# Antibody Fv replacements against very short patch repair endonuclease

The target is very short patch repair endonuclease from Pseudomonadota: MGSFNLPTTPQRSRIMSAIRGRDNISTERRMVKILRSQKISGWRRHMKLPGSPDFAFPVGHVAVFVHGCFWHGCPRCYKEPRSNVEYWREKIARNRKRDAKVARQLRRLSWRVLSFWEHSLGDADAVAARIRRALINRLG

The starting Fv, numbered sequentially along each chain, is: VH: EVKLVESGGGLVQPGGSLKLSCAASGIPFSDYSMSWVRQTPEKRLEWVAYINDDGSNKYYPDTVKGRFTISRDNAKNSLYLQMSSLRSEDTAMYYCARHSHPYEDFGPFDVWGAGTTVTVSS VL: DIQMTQSPSSLSASLGGKVTITCKASQDIYKFLAWYQHKPGKGPRLLIQYAKSLLPDIPSRFTGSGSGRDYSFSISNLEPEDIAIYYCLQDLKGATFGGGTQLEIK

Predicted complex (target, then binder):
């Protein structure tokens, strides 16, 4: 029974859900462009693993998450909404706890976890570097 | 506001032992890998111990392996370095340092304390 | 074990000028190279990661470049607060710092 303040109207709730969906598709497309332009291969999308990582490297056991800066409370990009402040603070805190739990579940399965903020996808070389380091250090 | 504060430094004789502590505040300490890094009197920086976020993995360079033990208490937001069989070359300023990305192994150090001094002298 | 050779060990330059510091790794480190600024009484400050990526709030007059084994760090338009020791760090395998460069401003 997890109740808390929801968005103010059903119409606003539908708008926010559509925005979230578009942001996820956009961030996945940006990551795919990075992986291809950096010639990083061996990844699969939406592999069945704890937390449903956006990308995974099955051979190297590397799971990749891309977080929307708004929905996960990015320290750099997040601007606290003017309405339903308590709801958004609690939702972001819950998301962070879930991210930590998922990371530990994946590690117990011998998977390394990488998490990227949406805004960090603007630096393709830095993104590629973190992925390559994870793959190099997995003996694979 | 992220802050790391080291303590426990002091003067020890060769062969002695010392335990350093680092208190963390303003961060979700349990989400980050941590390290100890020391600065020698010659101003060289040397990494000396690594521990991942839940404490399940620890790594040391050969220079201290077997003599130093890193540990953490996530409930107390604290990092520790147990040093034994100390040598004169262990004389340094010891820093507590946080690795940049949560849940990720290694990476550069983005948050540092101000350090605590260890002097090993006969 | 990856060794890092940093040059020069000390530098003196004029306000408003430009300086360049280099680091050479004993093997390819695939741009896993960071640059730090260290002032007395404080812990080191991370300026650049992944060879050229500036951290937030670091002025653009700090720049990094390089690949493979050879990396460079430059400070342009030198200011008095730039007096410090600068270190490179490889973080591909473990962590190895360069020997440091003391910057003085005359």

All structures, and all gains, losses and ties in binding, are computed estimates rather than measurements.

## VH D105E

In what direction, if any, does VH D105E move predicted binding? It stays about where it is, so the start remains the working design.

Either acid at this CDR-H3 position forms a salt bridge with target R112, which may explain the tie. VH H101 adds a hydrogen bond to target R130, without evident benefit.

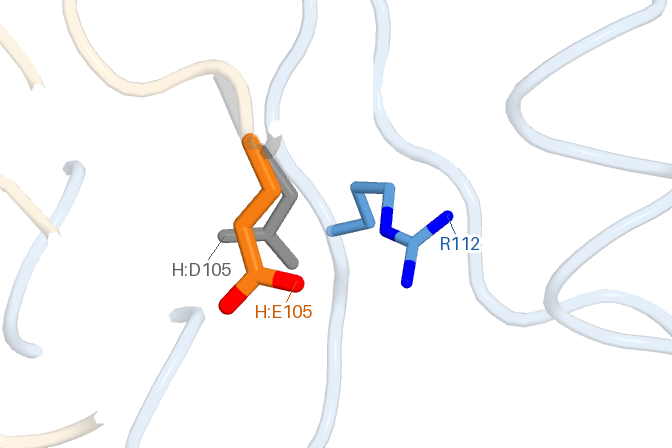
VH D105E beside target R112, with the old side chain gray, the new one orange and target residues blue. Each close-up shows one of several predicted models, with close polar atoms joined by dashes; only those that persist from model to model count as bonds in the text.

## VH Y103F

How does VH Y103F rank against the working design in predicted binding? Below it, so Y103 stays.

The CDR-H3 tyrosine rests on target helix residues D99, A100 and A103. Phenylalanine trades D99 for V113 and a backbone hydrogen bond with R107, while VH D54 loses its salt bridge to R107. A polar group on the ring may help seat the loop.

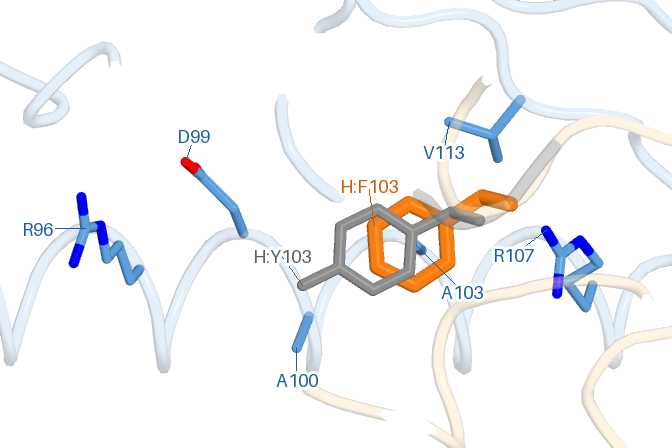
VH Y103F with target R96, D99, A100, A103, R107 and V113.

## VL F32E

Would dropping VL F32E from the panel mean missing a better binder? No, predicted binding falls sharply, and F32 stays.

The CDR-L1 phenylalanine lies against target A129 and R133. The mutant cannot be placed reliably, so its contacts offer no explanation. A carboxylate may be hard to accommodate here, despite the nearby arginines.

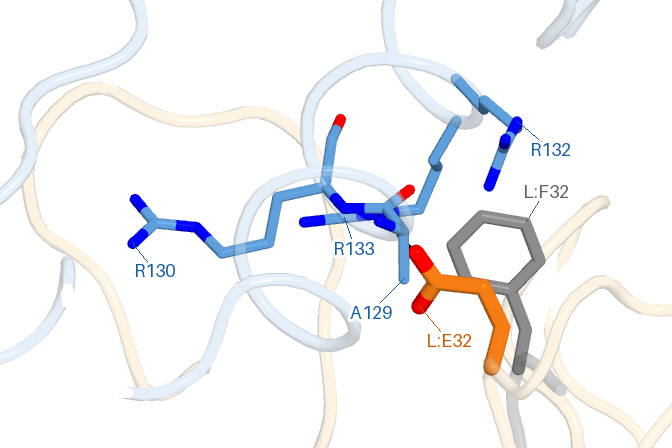
VL F32E with target A129, R130, R132 and R133.

## VH D105E + VL D91N

Does VH D105E + VL D91N improve predicted binding? Yes, and this mutant becomes the working design.

VH 105 gives up its salt bridge to target R112, and VL 91, in CDR-L3, its bridge to R133. Both now make backbone hydrogen bonds with R133, as does VH F106. VH H101 gains a hydrogen bond to R130, while VH E104 loses its R133 bridge. Since D105E alone is neutral, the gain probably involves D91N, perhaps through rearrangement around R133.

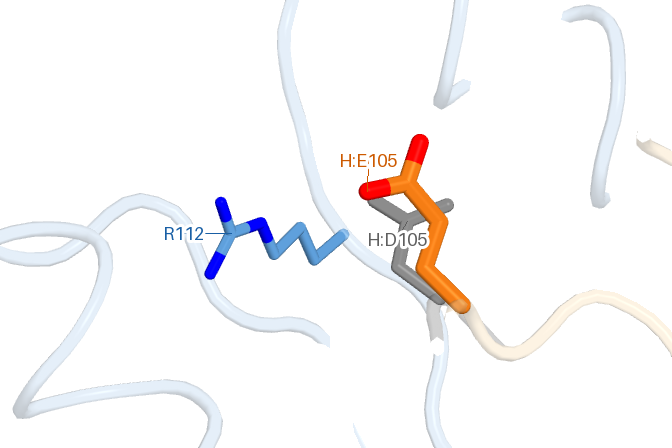
VH D105E with target R112.

## VH P28D + VH N52G + VL Y50F

Which way does VH P28D + VH N52G + VL Y50F move computed binding? Downward, and none is kept.

In CDR-H1, D28 turns proline's packing on target R96 into a salt bridge. In CDR-H2, G52 loses a faint touch on R107. In CDR-L2, F50 keeps A126 and A129 but exchanges R130 for D125. VH E104 regains its R133 bridge, and VH Y103 leaves D99. Lost packing may outweigh the new bridges, but no single replacement can be blamed.

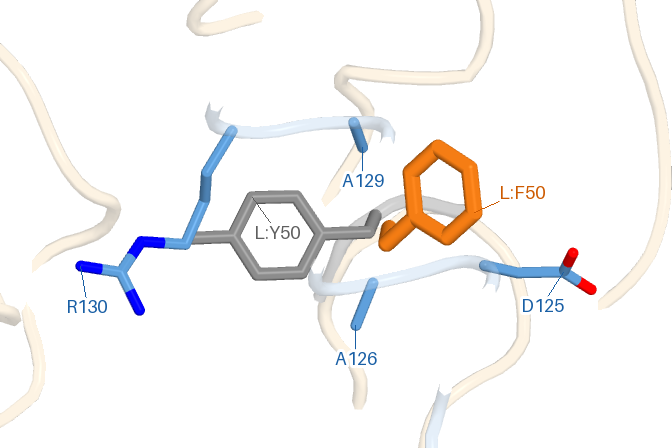
VL Y50F with target D125, A126, A129 and R130.

## VH E105D + VL Y30N + VL L92N

Where does VH E105D + VL Y30N + VL L92N rank in predicted binding? Far below the working design, which stands.

VH 105 and VL 92 keep their backbone hydrogen bonds with target R133 and N137, respectively, and VH E104 regains its R133 bridge. In CDR-L1, Y30 packs against target I136, which asparagine only grazes. Losing nonpolar surface is a plausible cause, though the replacements are not tested separately.

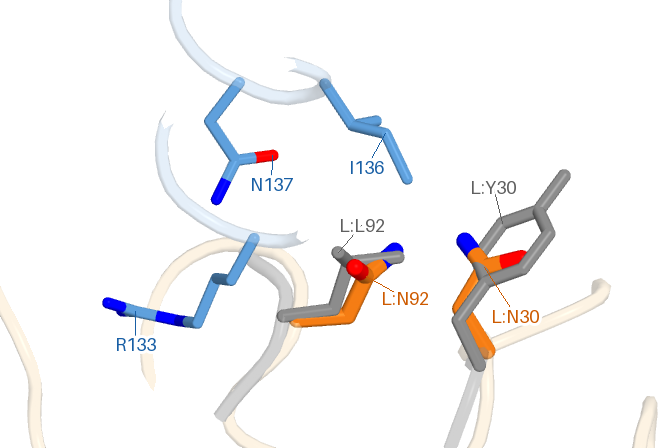
VL L92N and VL Y30N with target R133, I136 and N137.

## VH E104D + VL N91D + VL K93Q

Would skipping VH E104D + VL N91D + VL K93Q mean missing a better binder? Yes, according to the prediction. It becomes the working design, restoring the original VL D91.

In CDR-H3, E104 packs on target L114 and pairs with R130, whereas the shorter D104 packs and pairs with R107. VH E105 swaps its backbone bond for salt bridges to R130 and R133. VL 91 keeps its backbone bond with R133, VL 93 remains marginal, and VH Y103 loses D99 packing and a hydrogen bond to A100. The two CDR-H3 acids now reach three arginines, which may explain the shared gain.

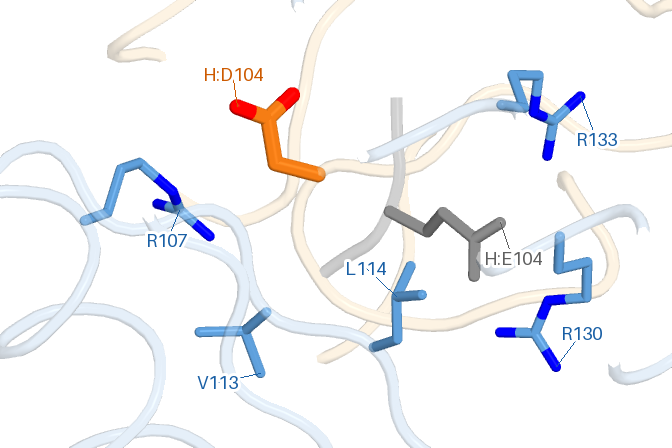
VH E104D with target R107, V113, L114, R130 and R133.

## VL F32T

Is VL F32T expected to bind better than the working design? Yes, and T32 is carried forward.

Phenylalanine covers target A129, R130 and R133, while threonine touches only R133. However, VL Y50 now packs against R133 and hydrogen-bonds to it, and VL Y30 reaches R132. A small, neutral side chain seems to let the neighboring tyrosines settle in. Glutamate's poor showing may therefore reflect its charge more than the missing ring.

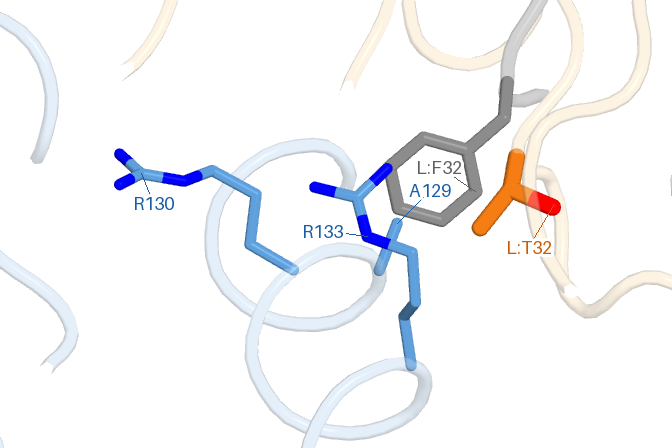
VL F32T with target A129, R130 and R133.

## VH G107N + VL K31R

In what direction does VH G107N + VL K31R shift modelled binding? Steeply downward, so neither is kept.

VL 31 retains its salt bridge to target D125 and adds packing, while VH 107 only brushes R133 either way. Elsewhere, VH D104 abandons R107 for R130, VH D31 loses packing on R96, and VH Y103 bonds to R96's backbone. Replacing glycine might reshape CDR-H3, but the lysine replacement could also contribute.

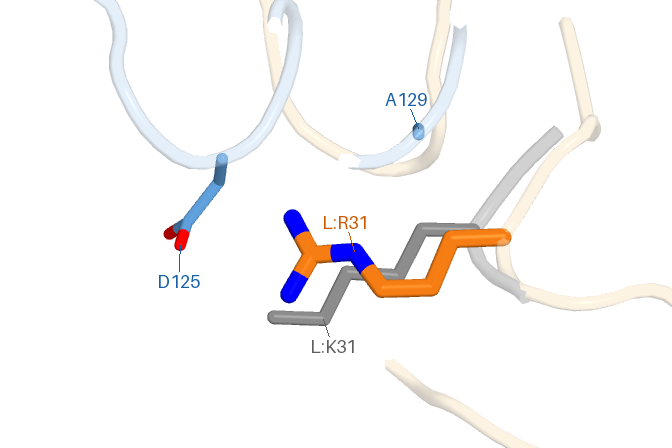
VL K31R with target D125 and A129.

## VL Y30R

How does VL Y30R rank in predicted binding? About level with the working design, which keeps Y30.

Tyrosine packs against target R132 and I136. Arginine still reaches I136, though it brings positive charge close to R132. Its long aliphatic stem may provide enough of the ring's packing.

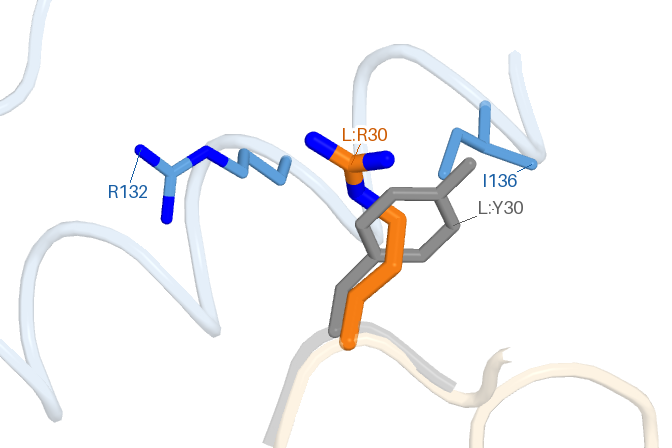
VL Y30R with target R132 and I136.

## VH D104L

Would leaving out VH D104L forfeit a better binder? No, computed binding is much weaker, and D104 stays.

Aspartate packs against target R107 and forms a salt bridge with it. The leucine mutant yields no trustworthy complex. Both acids seen here pair with arginines, so the position probably needs negative charge.

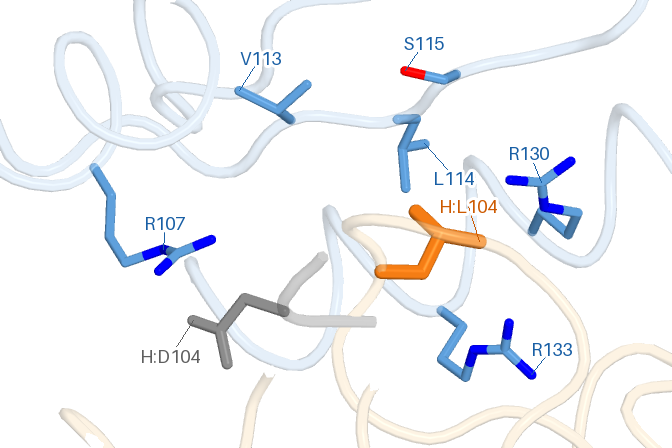
VH D104L, overlaid on the working design's pose, with target R107, V113, L114, S115, R130 and R133.

## VH D54R + VH P108D

Does VH D54R + VH P108D improve predicted binding? No, it declines, and the working design stands.

In CDR-H2, D54 packs on target R104 and pairs with R107. Arginine keeps the packing but faces like charges at R104, R107 and R108. VH 108 hardly touches R133 either way. VH P28 and D31 lose R96, while VH Y59 and F106 pick up L139. Repulsion is a likely contributor, though losing the CDR-H3 proline may matter too.

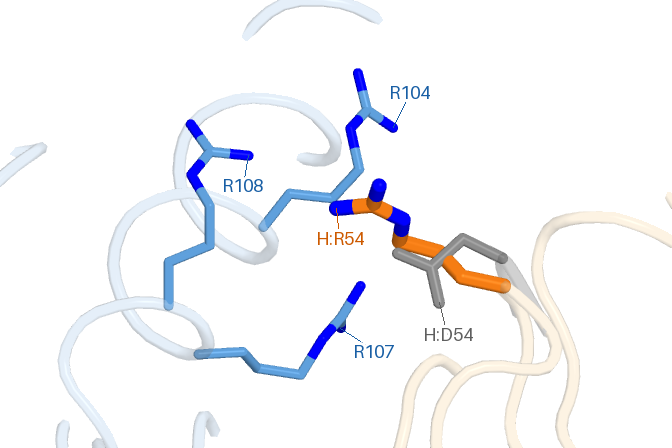
VH D54R with target R104, R107 and R108.

## VH D54S + VH N57H + VL Y50D

Which way does VH D54S + VH N57H + VL Y50D move predicted binding? Far downward, and all three are discarded.

S54 loses the salt bridge to target R107, and H57 loses a slight contact there. VL D50 keeps A126 and A129 but lacks tyrosine's packing on R130 and R133 and its hydrogen bond to R133. The VH contacts with R96 again give way to L139. Weakening both chains' grip at once probably explains the drop.

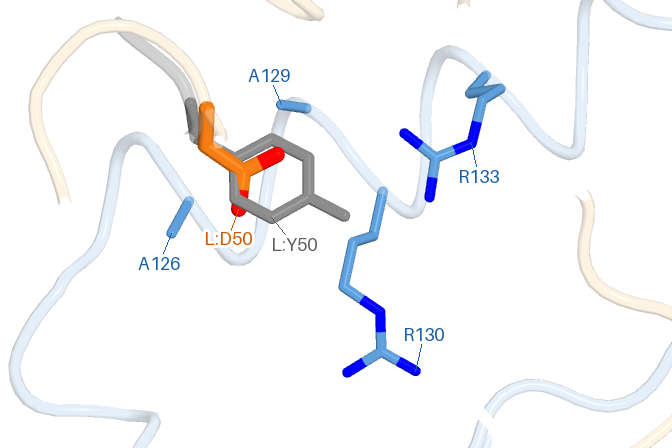
VL Y50D with target A126, A129, R130 and R133.

## VH Y103W

Where does VH Y103W rank in computed binding? Roughly level with the working design, so Y103 stays.

Tryptophan keeps target D99, A100 and A103, and adds V113 packing and a hydrogen bond to S115 on the strand. VH P28 and D31 lose R96, perhaps cancelling the benefit. Like tyrosine, and unlike phenylalanine, this ring carries a hydrogen-bond donor.

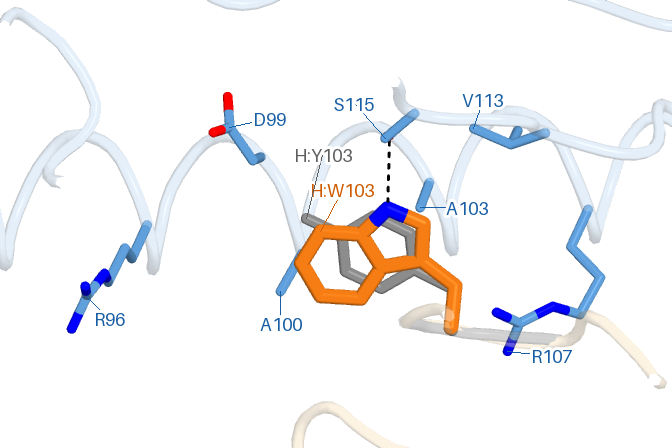
VH Y103W with target R96, D99, A100, A103, R107, V113 and S115.

## VH S56D + VH P102Y + VL Y30N

Would omitting VH S56D + VH P102Y + VL Y30N mean missing a better binder? No, predicted binding declines, and none is kept.

Two marginal residues gain contacts: D56 in CDR-H2 pairs with target R107, and Y102 in CDR-H3 bonds to R96 and packs on W117. Yet VH D104 loses its R107 bridge, VH P28 and D31 lose R96 packing, and VL N30 only skims R132 and I136. The new contacts may simply displace established ones.

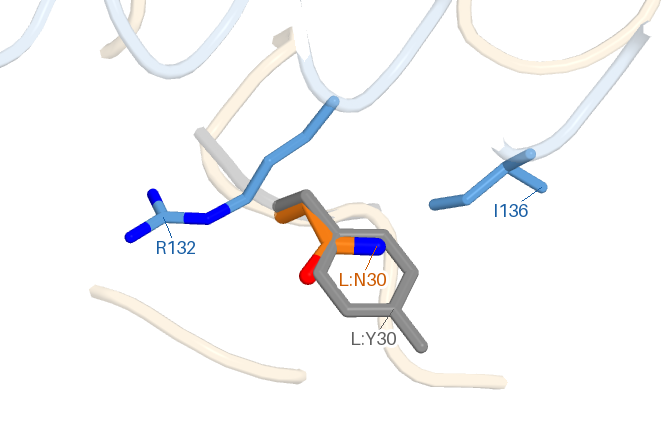
VL Y30N with target R132 and I136.

## VH D31H + VH D54R

Is VH D31H + VH D54R expected to bind better? No, it is predicted to bind less well, leaving the working design unchanged.

In CDR-H1, histidine loses aspartate's packing and salt bridge with target R96, and VH P28 loses R96 too. R54 again sits near target R104 and R107, while VH Y103 exchanges A100 for V113. Removing two acids from a basic surface plausibly explains the decline.

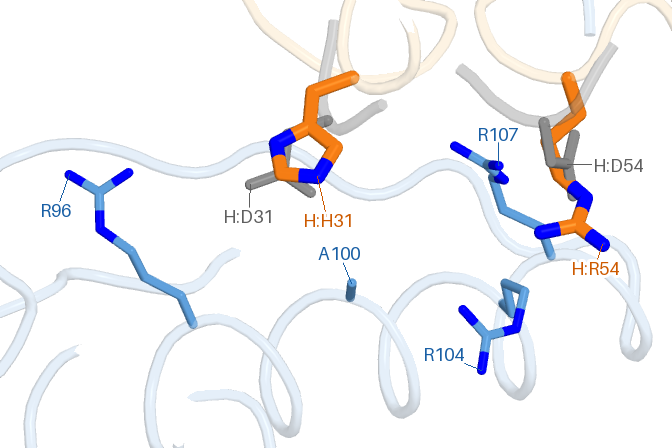
VH D54R and VH D31H with target R96, A100, R104 and R107.

## What the target favors

The best design carries VH E104D + VH D105E + VL F32T + VL K93Q, has a confidently modelled interface, and is predicted to bind far better than the start: VH: EVKLVESGGGLVQPGGSLKLSCAASGIPFSDYSMSWVRQTPEKRLEWVAYINDDGSNKYYPDTVKGRFTISRDNAKNSLYLQMSSLRSEDTAMYYCARHSHPYDEFGPFDVWGAGTTVTVSS VL: DIQMTQSPSSLSASLGGKVTITCKASQDIYKTLAWYQHKPGKGPRLLIQYAKSLLPDIPSRFTGSGSGRDYSFSISNLEPEDIAIYYCLQDLQGATFGGGTQLEIK

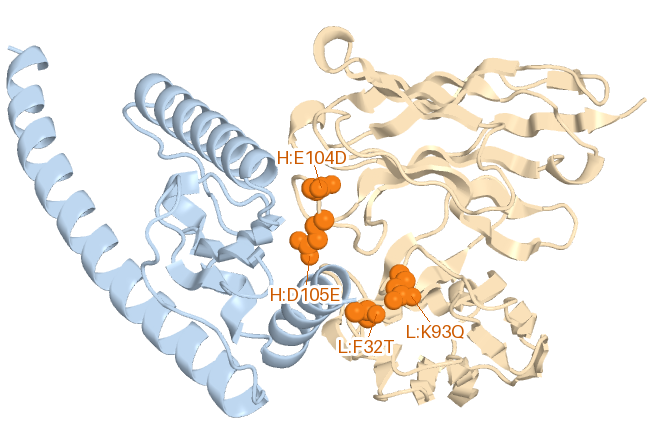
The final complex, with the target pale blue, the binder pale orange and side chains that differ from the start as orange spheres.

The predictions favor acids facing the target's helical arginines: VH D31 at R96, VH D53, D54 and D104 at R107, VH E105 at R130 and R133, and VL D91 at R133, although asparagine also serves there. The target's acidic edge takes different partners, with VL K31 and K52 at D125 and VL S53 at D123.

For packing, they favor tyrosine or tryptophan at VH 103 over target A100 and A103, and a long side chain at VL 30 against I136. VL Y50 lies along the helix from A126 to R133, apparently helped by a small, neutral residue at VL 32.

They disfavor glutamate at VL 32, phenylalanine at VH 103 and leucine at VH 104. Arginine at VH 54, asparagine at VL 30 and replacements of VL Y50 or VH G107 also look best avoided, though these appear only in combinations. An added salt bridge is no guarantee of a predicted gain, especially when it costs contacts elsewhere.